Mutating a nanobody against a PH domain-containing protein

The target was a PH domain-containing protein from jawed vertebrates, possibly a single domain of it: MALVKSGSLWRQSSILRRWKKNWFDLWLDGTLVYYEDENRRQLEDCIHVKVNCINIKTGYECIEGLPPEQSSRECMLMIYLRDGSKLALSADSADDALAWKLAFLETKRNLIALKVMSFISQTEVNEHVSGE

The starting binder was a nanobody (VHH): QVQLQESGGGLVQAGGSLRLSCAASGTLSRFYSMGWYRQAPGKEREFVATILYNGLLVYADSVKGRFTISRDNAKNTVYLQMNSLKPEDTAVYYCAVKRRSNRDKRYWGQGTQVTVSS

The predicted pose of the binder on its target:
């Protein structure tokens, strides 16, 4: 199993709505695992985003809530899940927020590639990655 | 409010196997995740394995390939099958769960001792 992206993100807790920095691993099978820090000894949670993520908003699309004090709205990500919950995150830069979004979309690439191959693609179809 | 009872710990020689059980109060469908942590003397408690409500599995690198987490919904029980045990696996093993209603709070069992002699 391959890591698509790893790194720190701010995460907002669901009850107290406090921002806490966590270490995130995104695996190619769409498993998102996050820990208290990079030593990975304290699992915080894990989510199968490939199946459960229904939408991803970044930057100024994130009109709900406020970023952490040392960050800006450009750095925000909001992952919406099928069960109605959401994962509010903030990267260290707008570029990193975009890189995370592209990494999440890559975990869906196998499904998109399968659809393209079943249609016997006549043109390049990479709209899953670029159509955000 | 959640009660967890671990069992199955004990003394075993290196290379041996043990199976831990964690019986939970209430139905497993109310839990978001159920898993195992361990704490060796003088060390911080560390993650071992977890199973999510939808069957997704996550393992710590140090146990991957040797340990298997599973559940039995009829018995409201989560298991940790530990094979190829090593002396560094010696620890108190804790069952831990998160409820689906509050994923920010983890509930812990009292722990069961696993000792692996060389």
């Amino acid at each position: 199993m391959a890591l698509v992206k790893s790194g720190s993100l701010w995460r907002q807790s669901s009850i107290l709505r406090r921002w806490k920095k966590n270490w995130f691993d995104l695996w190619l099978d769409g498993t998102l695992v996050y820990y208290e820090d990079e030593n990975r000894r304290q699992l915080e949670d894990c989510i199968h985003v490939k199946v459960n993520c229904i939408n991803i908003k970044t930057g100024y699309e994130c009109i709900e809530g406020l970023p952490p004090e040392q960050s800006s709205r450009e750095c925000m990500l909001m992952i919406y899940l099928r069960d109605g919950s959401k994962l509010a995150l903030s990267a260290d830069s707008a570029d990193d927020a975009l890189a995370w979004k592209l990494a999440f979309l890559e975990t869906k690439r196998n499904l998109i590639a399968l659809k393209v191959m079943s249609f016997i693609s006549q043109t390049e179809v990479n709209e899953h990655v670029s159509g955000e | 409010q959640v009660q967890l009872q671990e069992s199955g710990g004990g003394l075993v020689q290196a290379g041996g196997s043990l199976r831990l059980s964690c019986a939970a109060s209430g139905t497993l469908s109310r839990f978001y995740s159920m898993g195992w942590y361990r704490q060796a003397p003088g060390k911080e408690r560390e993650f071992v394995a977890t199973i999510l409500y939808n069957g997704l599995l996550v393992y710590a690198d140090s146990v991957k390939g040797r340990f298997t987490i599973s559940r039995d919904n009829a018995k409201n029980t989560v298991y940790l099958q530990m094979n190829s045990l090593k002396p560094e696996d010696t620890a108190v093993y804790y069952c831990a769960v998160k409820r689906r209603s509050n994923r920010d709070k983890r509930y812990w069992g009292q722990g069961t001792q696993v000792t692996v002699s060389s």

The site centred on target residues Arg41 to His48, a loop running into a strand, where acidic Glu44 and Asp45 lay between nonpolar Leu43 and Cys46. It also took in the target's Val33 and a second loop bearing Ser14 and Ile15. Residues are numbered sequentially along each chain, without an antibody numbering scheme. All structures and binding outcomes here were computed, and none was measured in an assay.

1. Once proline was introduced in place of Asp104 in CDR3, the predicted interaction with the target weakened sharply. The aspartate had hydrogen-bonded to target Ser14 and the backbone of target Ile15. This candidate could not be placed reliably on the target, so its contacts were unknown, but proline lacks a polar side chain and may also have distorted the loop. The starting nanobody remained the working design.

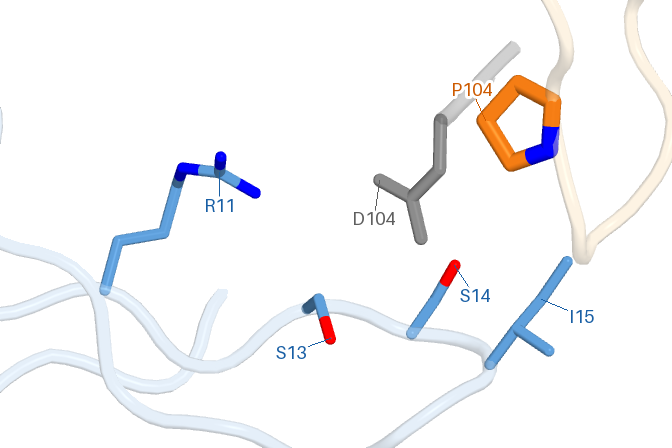
Proline (orange) in place of Asp104 (gray), overlaid on the earlier design's pose, with target Arg11, Ser13, Ser14 and Ile15 in blue. Throughout, dashed lines are the polar contacts of just the one model drawn; some don't hold up in repeat predictions, and the text doesn't count them.

2. I'd call aspartate in place of Leu56 in CDR2 a predicted loser for binding the target. Leucine had rested against target His48, and aspartate kept that contact while adding a hydrogen bond to it. The bond probably did not repay the cost of drawing a charged group partly out of water. Leu56 stayed.

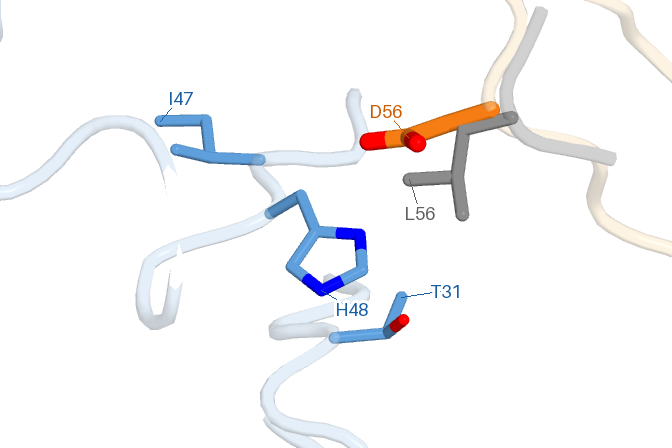
Aspartate in place of Leu56, with target Thr31, Ile47 and His48.

3. For the candidate with leucine in place of Arg103 in CDR3, predicted affinity fell far below that of the working design. Arginine had formed a salt bridge with target Asp45, which leucine cannot do. No dependable binding pose emerged, so the lost charge pairing was only a plausible cause. The mutation was dropped.

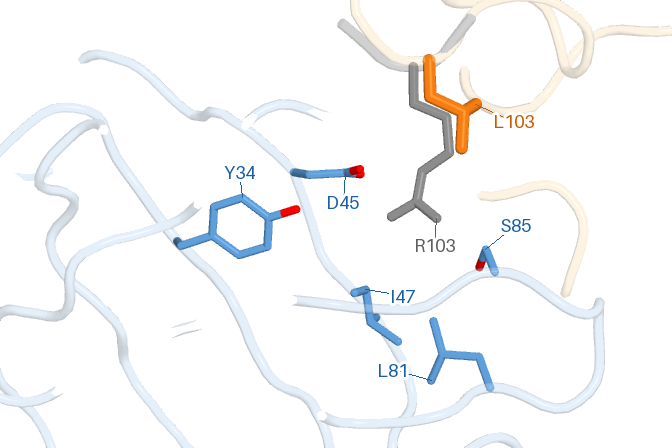
Leucine in place of Arg103, overlaid on the earlier design's pose, with target Tyr34, Asp45, Ile47 and Leu81.

4. With histidine in place of Arg106 in CDR3, the modelled interaction weakened. Arginine had hydrogen-bonded to the backbone of target Leu43 and Glu44, whereas histidine only grazed that leucine, apparently too short to do the same job. A new salt bridge between binder Glu46 and target Arg41 did not compensate, and Arg106 was retained.

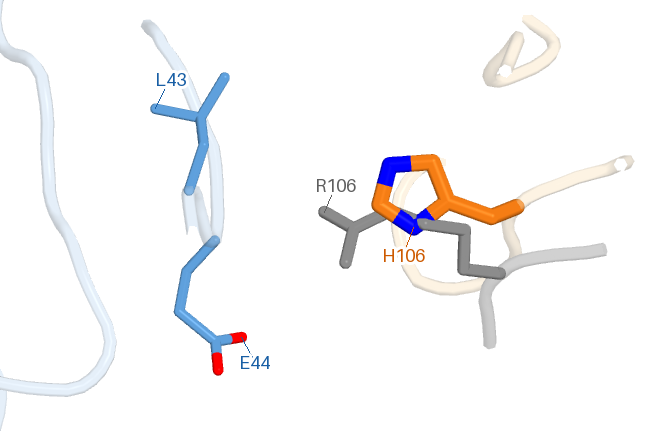
Histidine in place of Arg106, with target Leu43 and Glu44.

5. Tyrosine in place of Leu52 in CDR2 was a predicted winner for binding. Leucine had simply leaned on target Cys46. Tyrosine lay against target Asp45 and Cys46, hydrogen-bonding to the former and to the backbone of the latter, which probably helped. Elsewhere, binder Val58 shifted from target Val33 to Leu43, and binder Arg103 gained a salt bridge with target Asp83. This candidate became the working design.

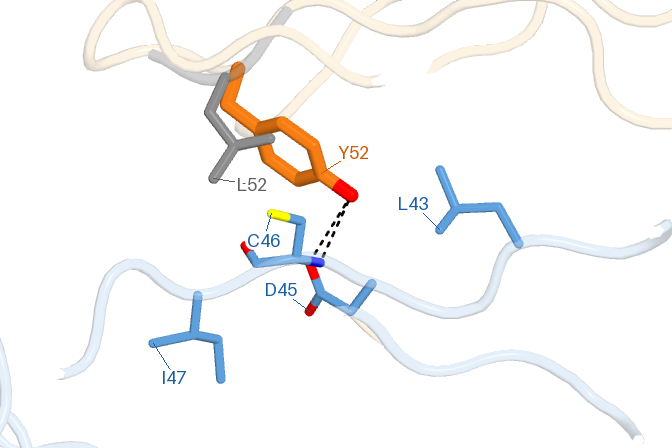
Tyrosine in place of Leu52, with target Leu43, Asp45, Cys46 and Ile47.

6. For the candidate with asparagine in place of Asp104, computed affinity stayed about level. In the working design, the aspartate formed a salt bridge with target Arg11, touched target Ser13 and hydrogen-bonded to target Ser14. Asparagine lost the bridge but still bonded to that serine and settled against target Ile15, suggesting that a neutral polar group could serve here. Asp104 was left in place.

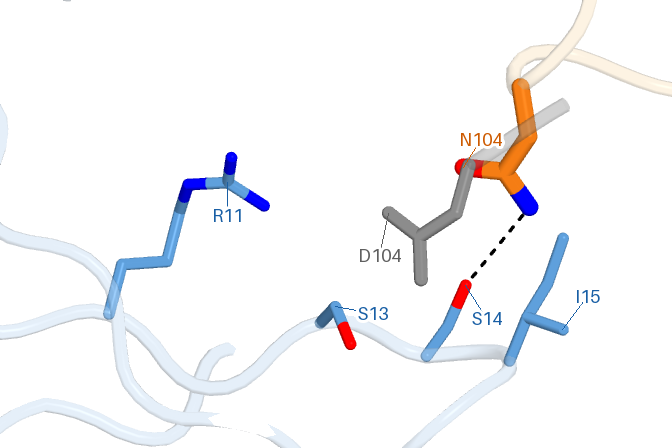
Asparagine in place of Asp104, with target Arg11, Ser13, Ser14 and Ile15.

7. Once asparagine stood in place of Arg103, the predicted interaction weakened. The salt bridge to target Asp83 disappeared, leaving only glancing contact with target Ser14 and Asp45. Taken with the earlier leucine, this suggested that the position needed a long, positive side chain to reach the nearby acids. Arginine stayed.

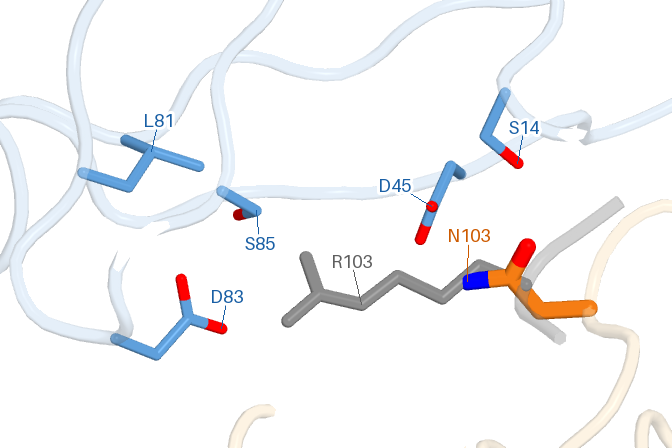
Asparagine in place of Arg103, with target Ser14, Asp45 and Asp83.

8. I'd call glutamate in place of Asp104 a winner for predicted binding. It kept the salt bridge with target Arg11 and a hydrogen bond to target Ser14, although it left target Ser13 and came close to the like charge of target Glu44. Its extra carbon may have allowed better geometry, but the contacts alone did not explain the gain. Glu104 joined the working design.

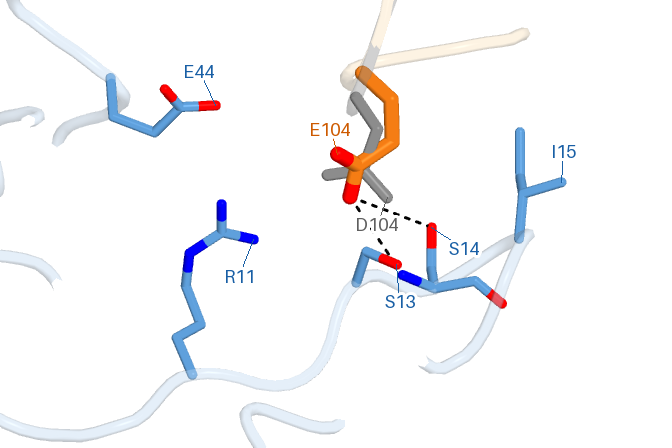
Glutamate in place of Asp104, with target Arg11, Ser14 and Glu44.

9. With serine in place of Arg30 in CDR1, expected affinity remained roughly that of the working design. Neither residue made lasting contact with the target, which probably explained why so large a change in size and charge mattered so little. This candidate was not adopted.

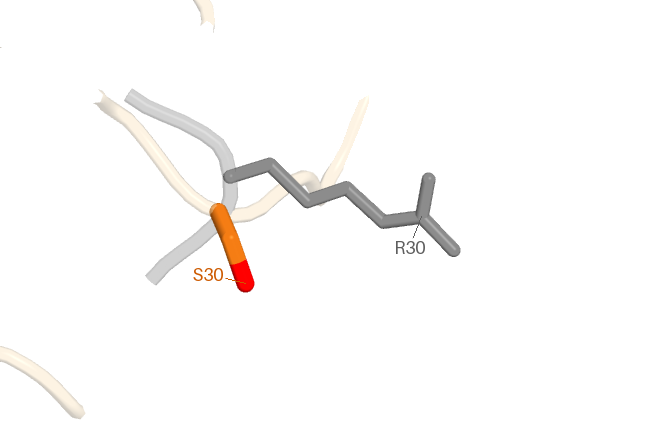
Serine in place of Arg30, with no target residue near enough to be drawn.

10. Once serine in place of Arg30, threonine in place of Tyr52 and threonine in place of Leu57 were introduced together, the predicted interaction strengthened. Positions 30 and 57 had no steady hold on the target before or after, and Thr52 merely brushed target Cys46, giving up the tyrosine's hydrogen bonds. However, binder Leu56 gained contact with target Thr31 and Ile47, and binder Lys98 formed a salt bridge with target Asp45 as binder Tyr32 let go of it. A smaller residue at 52 may have let its neighbours settle differently, but no single mutation could be credited. All three were carried forward.

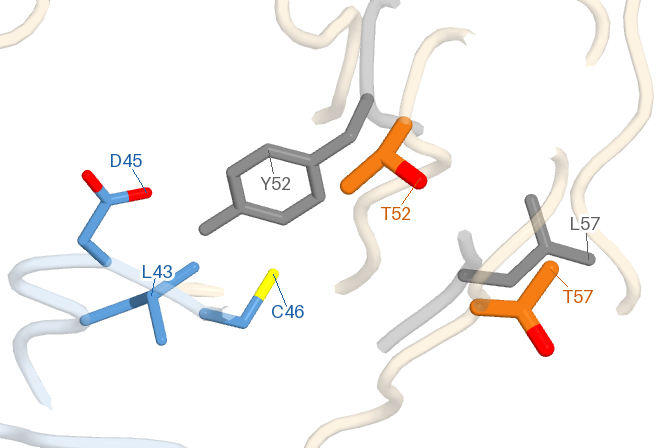
Threonines in place of Tyr52 and Leu57, with target Leu43, Asp45 and Cys46.

11. Leucine in place of Tyr32 in CDR1 was a heavy loser for predicted binding. Tyrosine had hydrogen-bonded to the backbone of target Cys46, while leucine, shorter and without a hydroxyl, scarcely reached target Asp45. That backbone bond appeared to be an important anchor, and Tyr32 was kept.

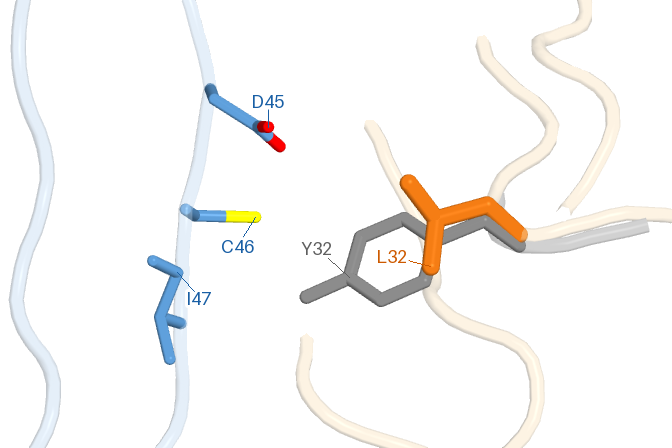
Leucine in place of Tyr32, with target Asp45, Cys46 and Ile47.

12. For the candidate with phenylalanine in place of Val58, tyrosine in place of Glu104 and isoleucine in place of Arg106, computed affinity fell steeply. In CDR2, Phe58 added target Trp27 and Thr31 to valine's partners, target Val33 and Cys46. But Tyr104 only rested on target Ser14, with no bridge to target Arg11, and Ile106 lost arginine's backbone bonds. Binder Tyr32 also moved from the target's Cys46 backbone to Asp45, which lost its bridge to binder Lys98. The polar losses probably outweighed the added packing, though the blame could not be divided. None was kept.

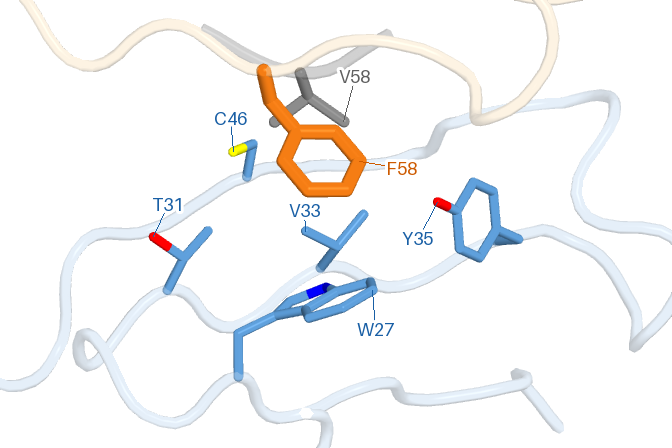
Phenylalanine in place of Val58, with target Trp27, Thr31, Val33 and Cys46.

13. With glutamate in place of Arg106, the modelled interaction weakened greatly. The hydrogen bonds to the backbone of target Leu43 and Glu44 vanished, as did the salt bridge from binder Lys98 to target Asp45. Glutamate's side chain cannot donate hydrogen bonds to backbone carbonyls, and this acidic stretch probably repelled it too. The working design was unchanged.

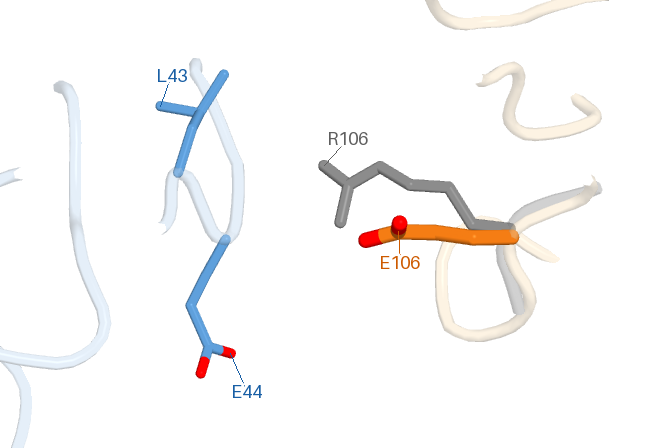
Glutamate in place of Arg106, with target Leu43 and Glu44.

14. I'd call phenylalanine in place of Leu56 a loser for modelled binding. In the working design, leucine nestled among target Thr31, Cys46, Ile47 and His48, but the aromatic ring met only the histidine. Being hydrophobic seemed insufficient here, since the branched shape apparently fitted better than a flat ring. Leucine was retained.

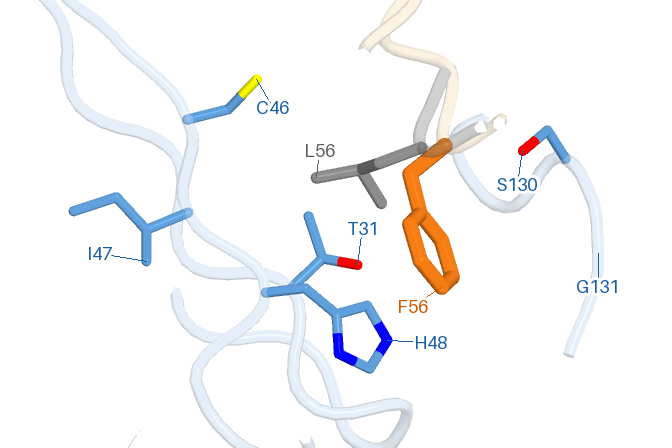
Phenylalanine in place of Leu56, with target Thr31, Cys46, Ile47 and His48.

15. For the candidate with lysine in place of Arg106, predicted affinity held about level. Lysine kept the hydrogen bond to the backbone of target Leu43, though not that to target Glu44. Set beside histidine and glutamate, it suggested that a long, positively charged hydrogen-bond donor was what mattered. The working design kept arginine.

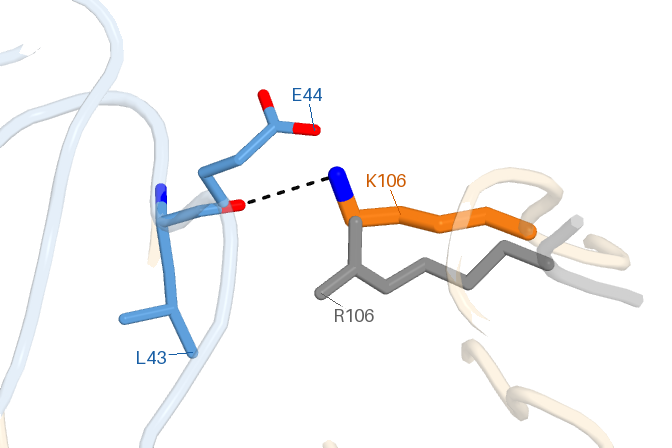
Lysine in place of Arg106, with target Leu43 and Glu44.

16. Once the binder carried asparagine in place of Thr50, proline in place of Val58 and serine in place of Lys98, the predicted interaction became much weaker. Asn50 still lay against target Leu43, and Pro58 kept target Cys46 while trading target Val33 for Leu43. In CDR3, Ser98 lost lysine's bond to the target's Glu44 backbone and its salt bridge with target Asp45. Binder Arg103 also lost its bridge to that aspartate, binder Tyr32 swung onto it from the target's Cys46 backbone, and binder Leu56 left target Thr31. Removing the lysine was a plausible cause, but it was not tested alone. The candidate was set aside.

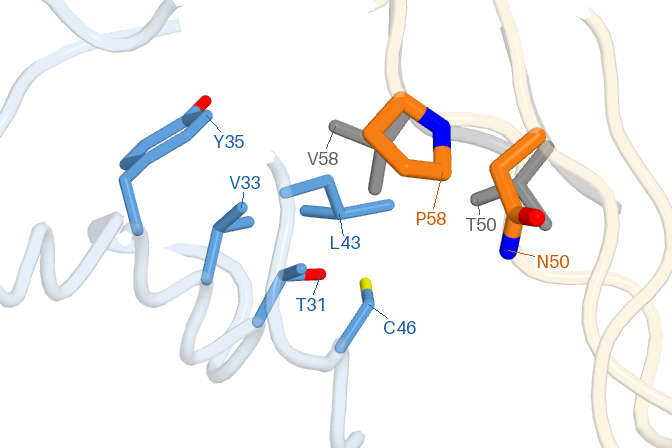
Proline in place of Val58 and asparagine in place of Thr50, with target Val33, Leu43 and Cys46.

17. Arginine in place of Leu56 was a predicted loser for binding by a wide margin. It formed a salt bridge with target Asp29 and a hydrogen bond to target His48, but abandoned target Thr31, Cys46 and Ile47. Binder Val58 also came off target Cys46, and binder Glu104 lost its bridge to target Arg11. As with aspartate here, new polar contacts seemed a poor exchange for leucine's fit, and the mutation was discarded.

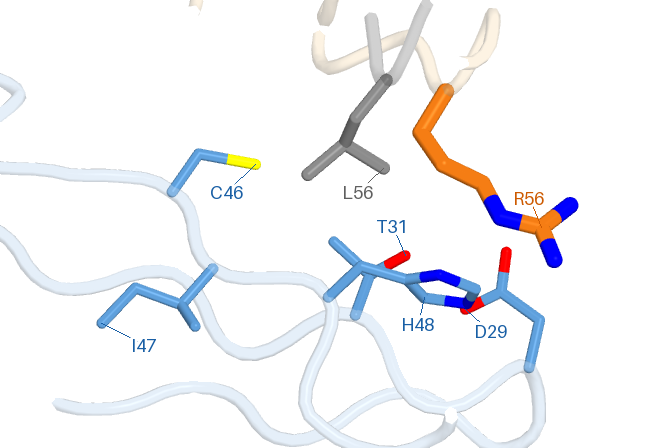
Arginine in place of Leu56, with target Asp29, Thr31, Cys46, Ile47 and His48.

18. For the candidate with glycine in place of Tyr32, tyrosine in place of Leu56 and tyrosine in place of Arg103, expected affinity dropped sharply. Gly32 lost the bond to the target's Cys46 backbone, Tyr56 touched only target His48, and Tyr103 exchanged a salt bridge with target Asp45 for contact with target Ile15. Each position had been sensitive to other single mutations, so all three may have contributed. None was adopted.

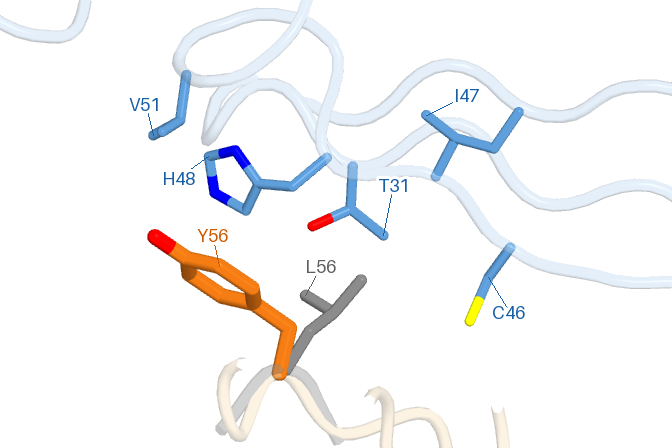
Tyrosine in place of Leu56, with target Thr31, Cys46, Ile47 and His48.

The best design overall was candidate 10: QVQLQESGGGLVQAGGSLRLSCAASGTLSSFYSMGWYRQAPGKEREFVATITYNGLTVYADSVKGRFTISRDNAKNTVYLQMNSLKPEDTAVYYCAVKRRSNREKRYWGQGTQVTVSS

It differed from the start by serine in place of Arg30, threonines in place of Leu52 and Leu57, and glutamate in place of Asp104. Its predicted binding was far better than the starting nanobody's, and its interface was modelled with confidence.

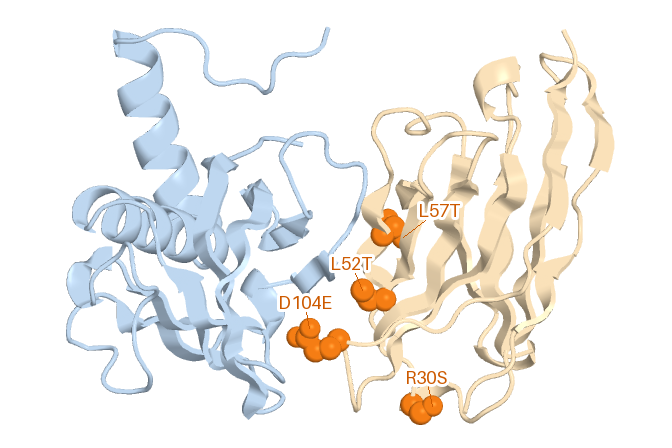
The whole final complex, with the target in pale blue, the binder in pale orange and the side chains that differ from the start as orange spheres.

The predictions favored a binder that hydrogen-bonded to the target's exposed backbone from Arg41 to Cys46 and met the acids there with positive charge. On the binder, that meant tyrosine at 32, arginine or lysine at 106 and arginine at 103, probably together with lysine at 98. Binder position 104 favored a polar side chain able to bond with target Ser14, and glutamate, which also paired with target Arg11, did best. The binder's framework residues Tyr37, Arg45 and Phe47 bonded to the target backbone as well, but were never varied.

For the nonpolar patch, the predictions favored leucine at binder position 56, against target Thr31 and Cys46 to His48. Beside it, binder Val58 covered target Val33 and Cys46, and binder Thr50 and Phe47 covered target Leu43. The predictions disfavored charged or aromatic residues at 56, leucine at 32, uncharged residues at 103, proline at 104, and shorter or acidic residues at 106. New contacts generally did not improve predicted binding when they came at the expense of these anchors.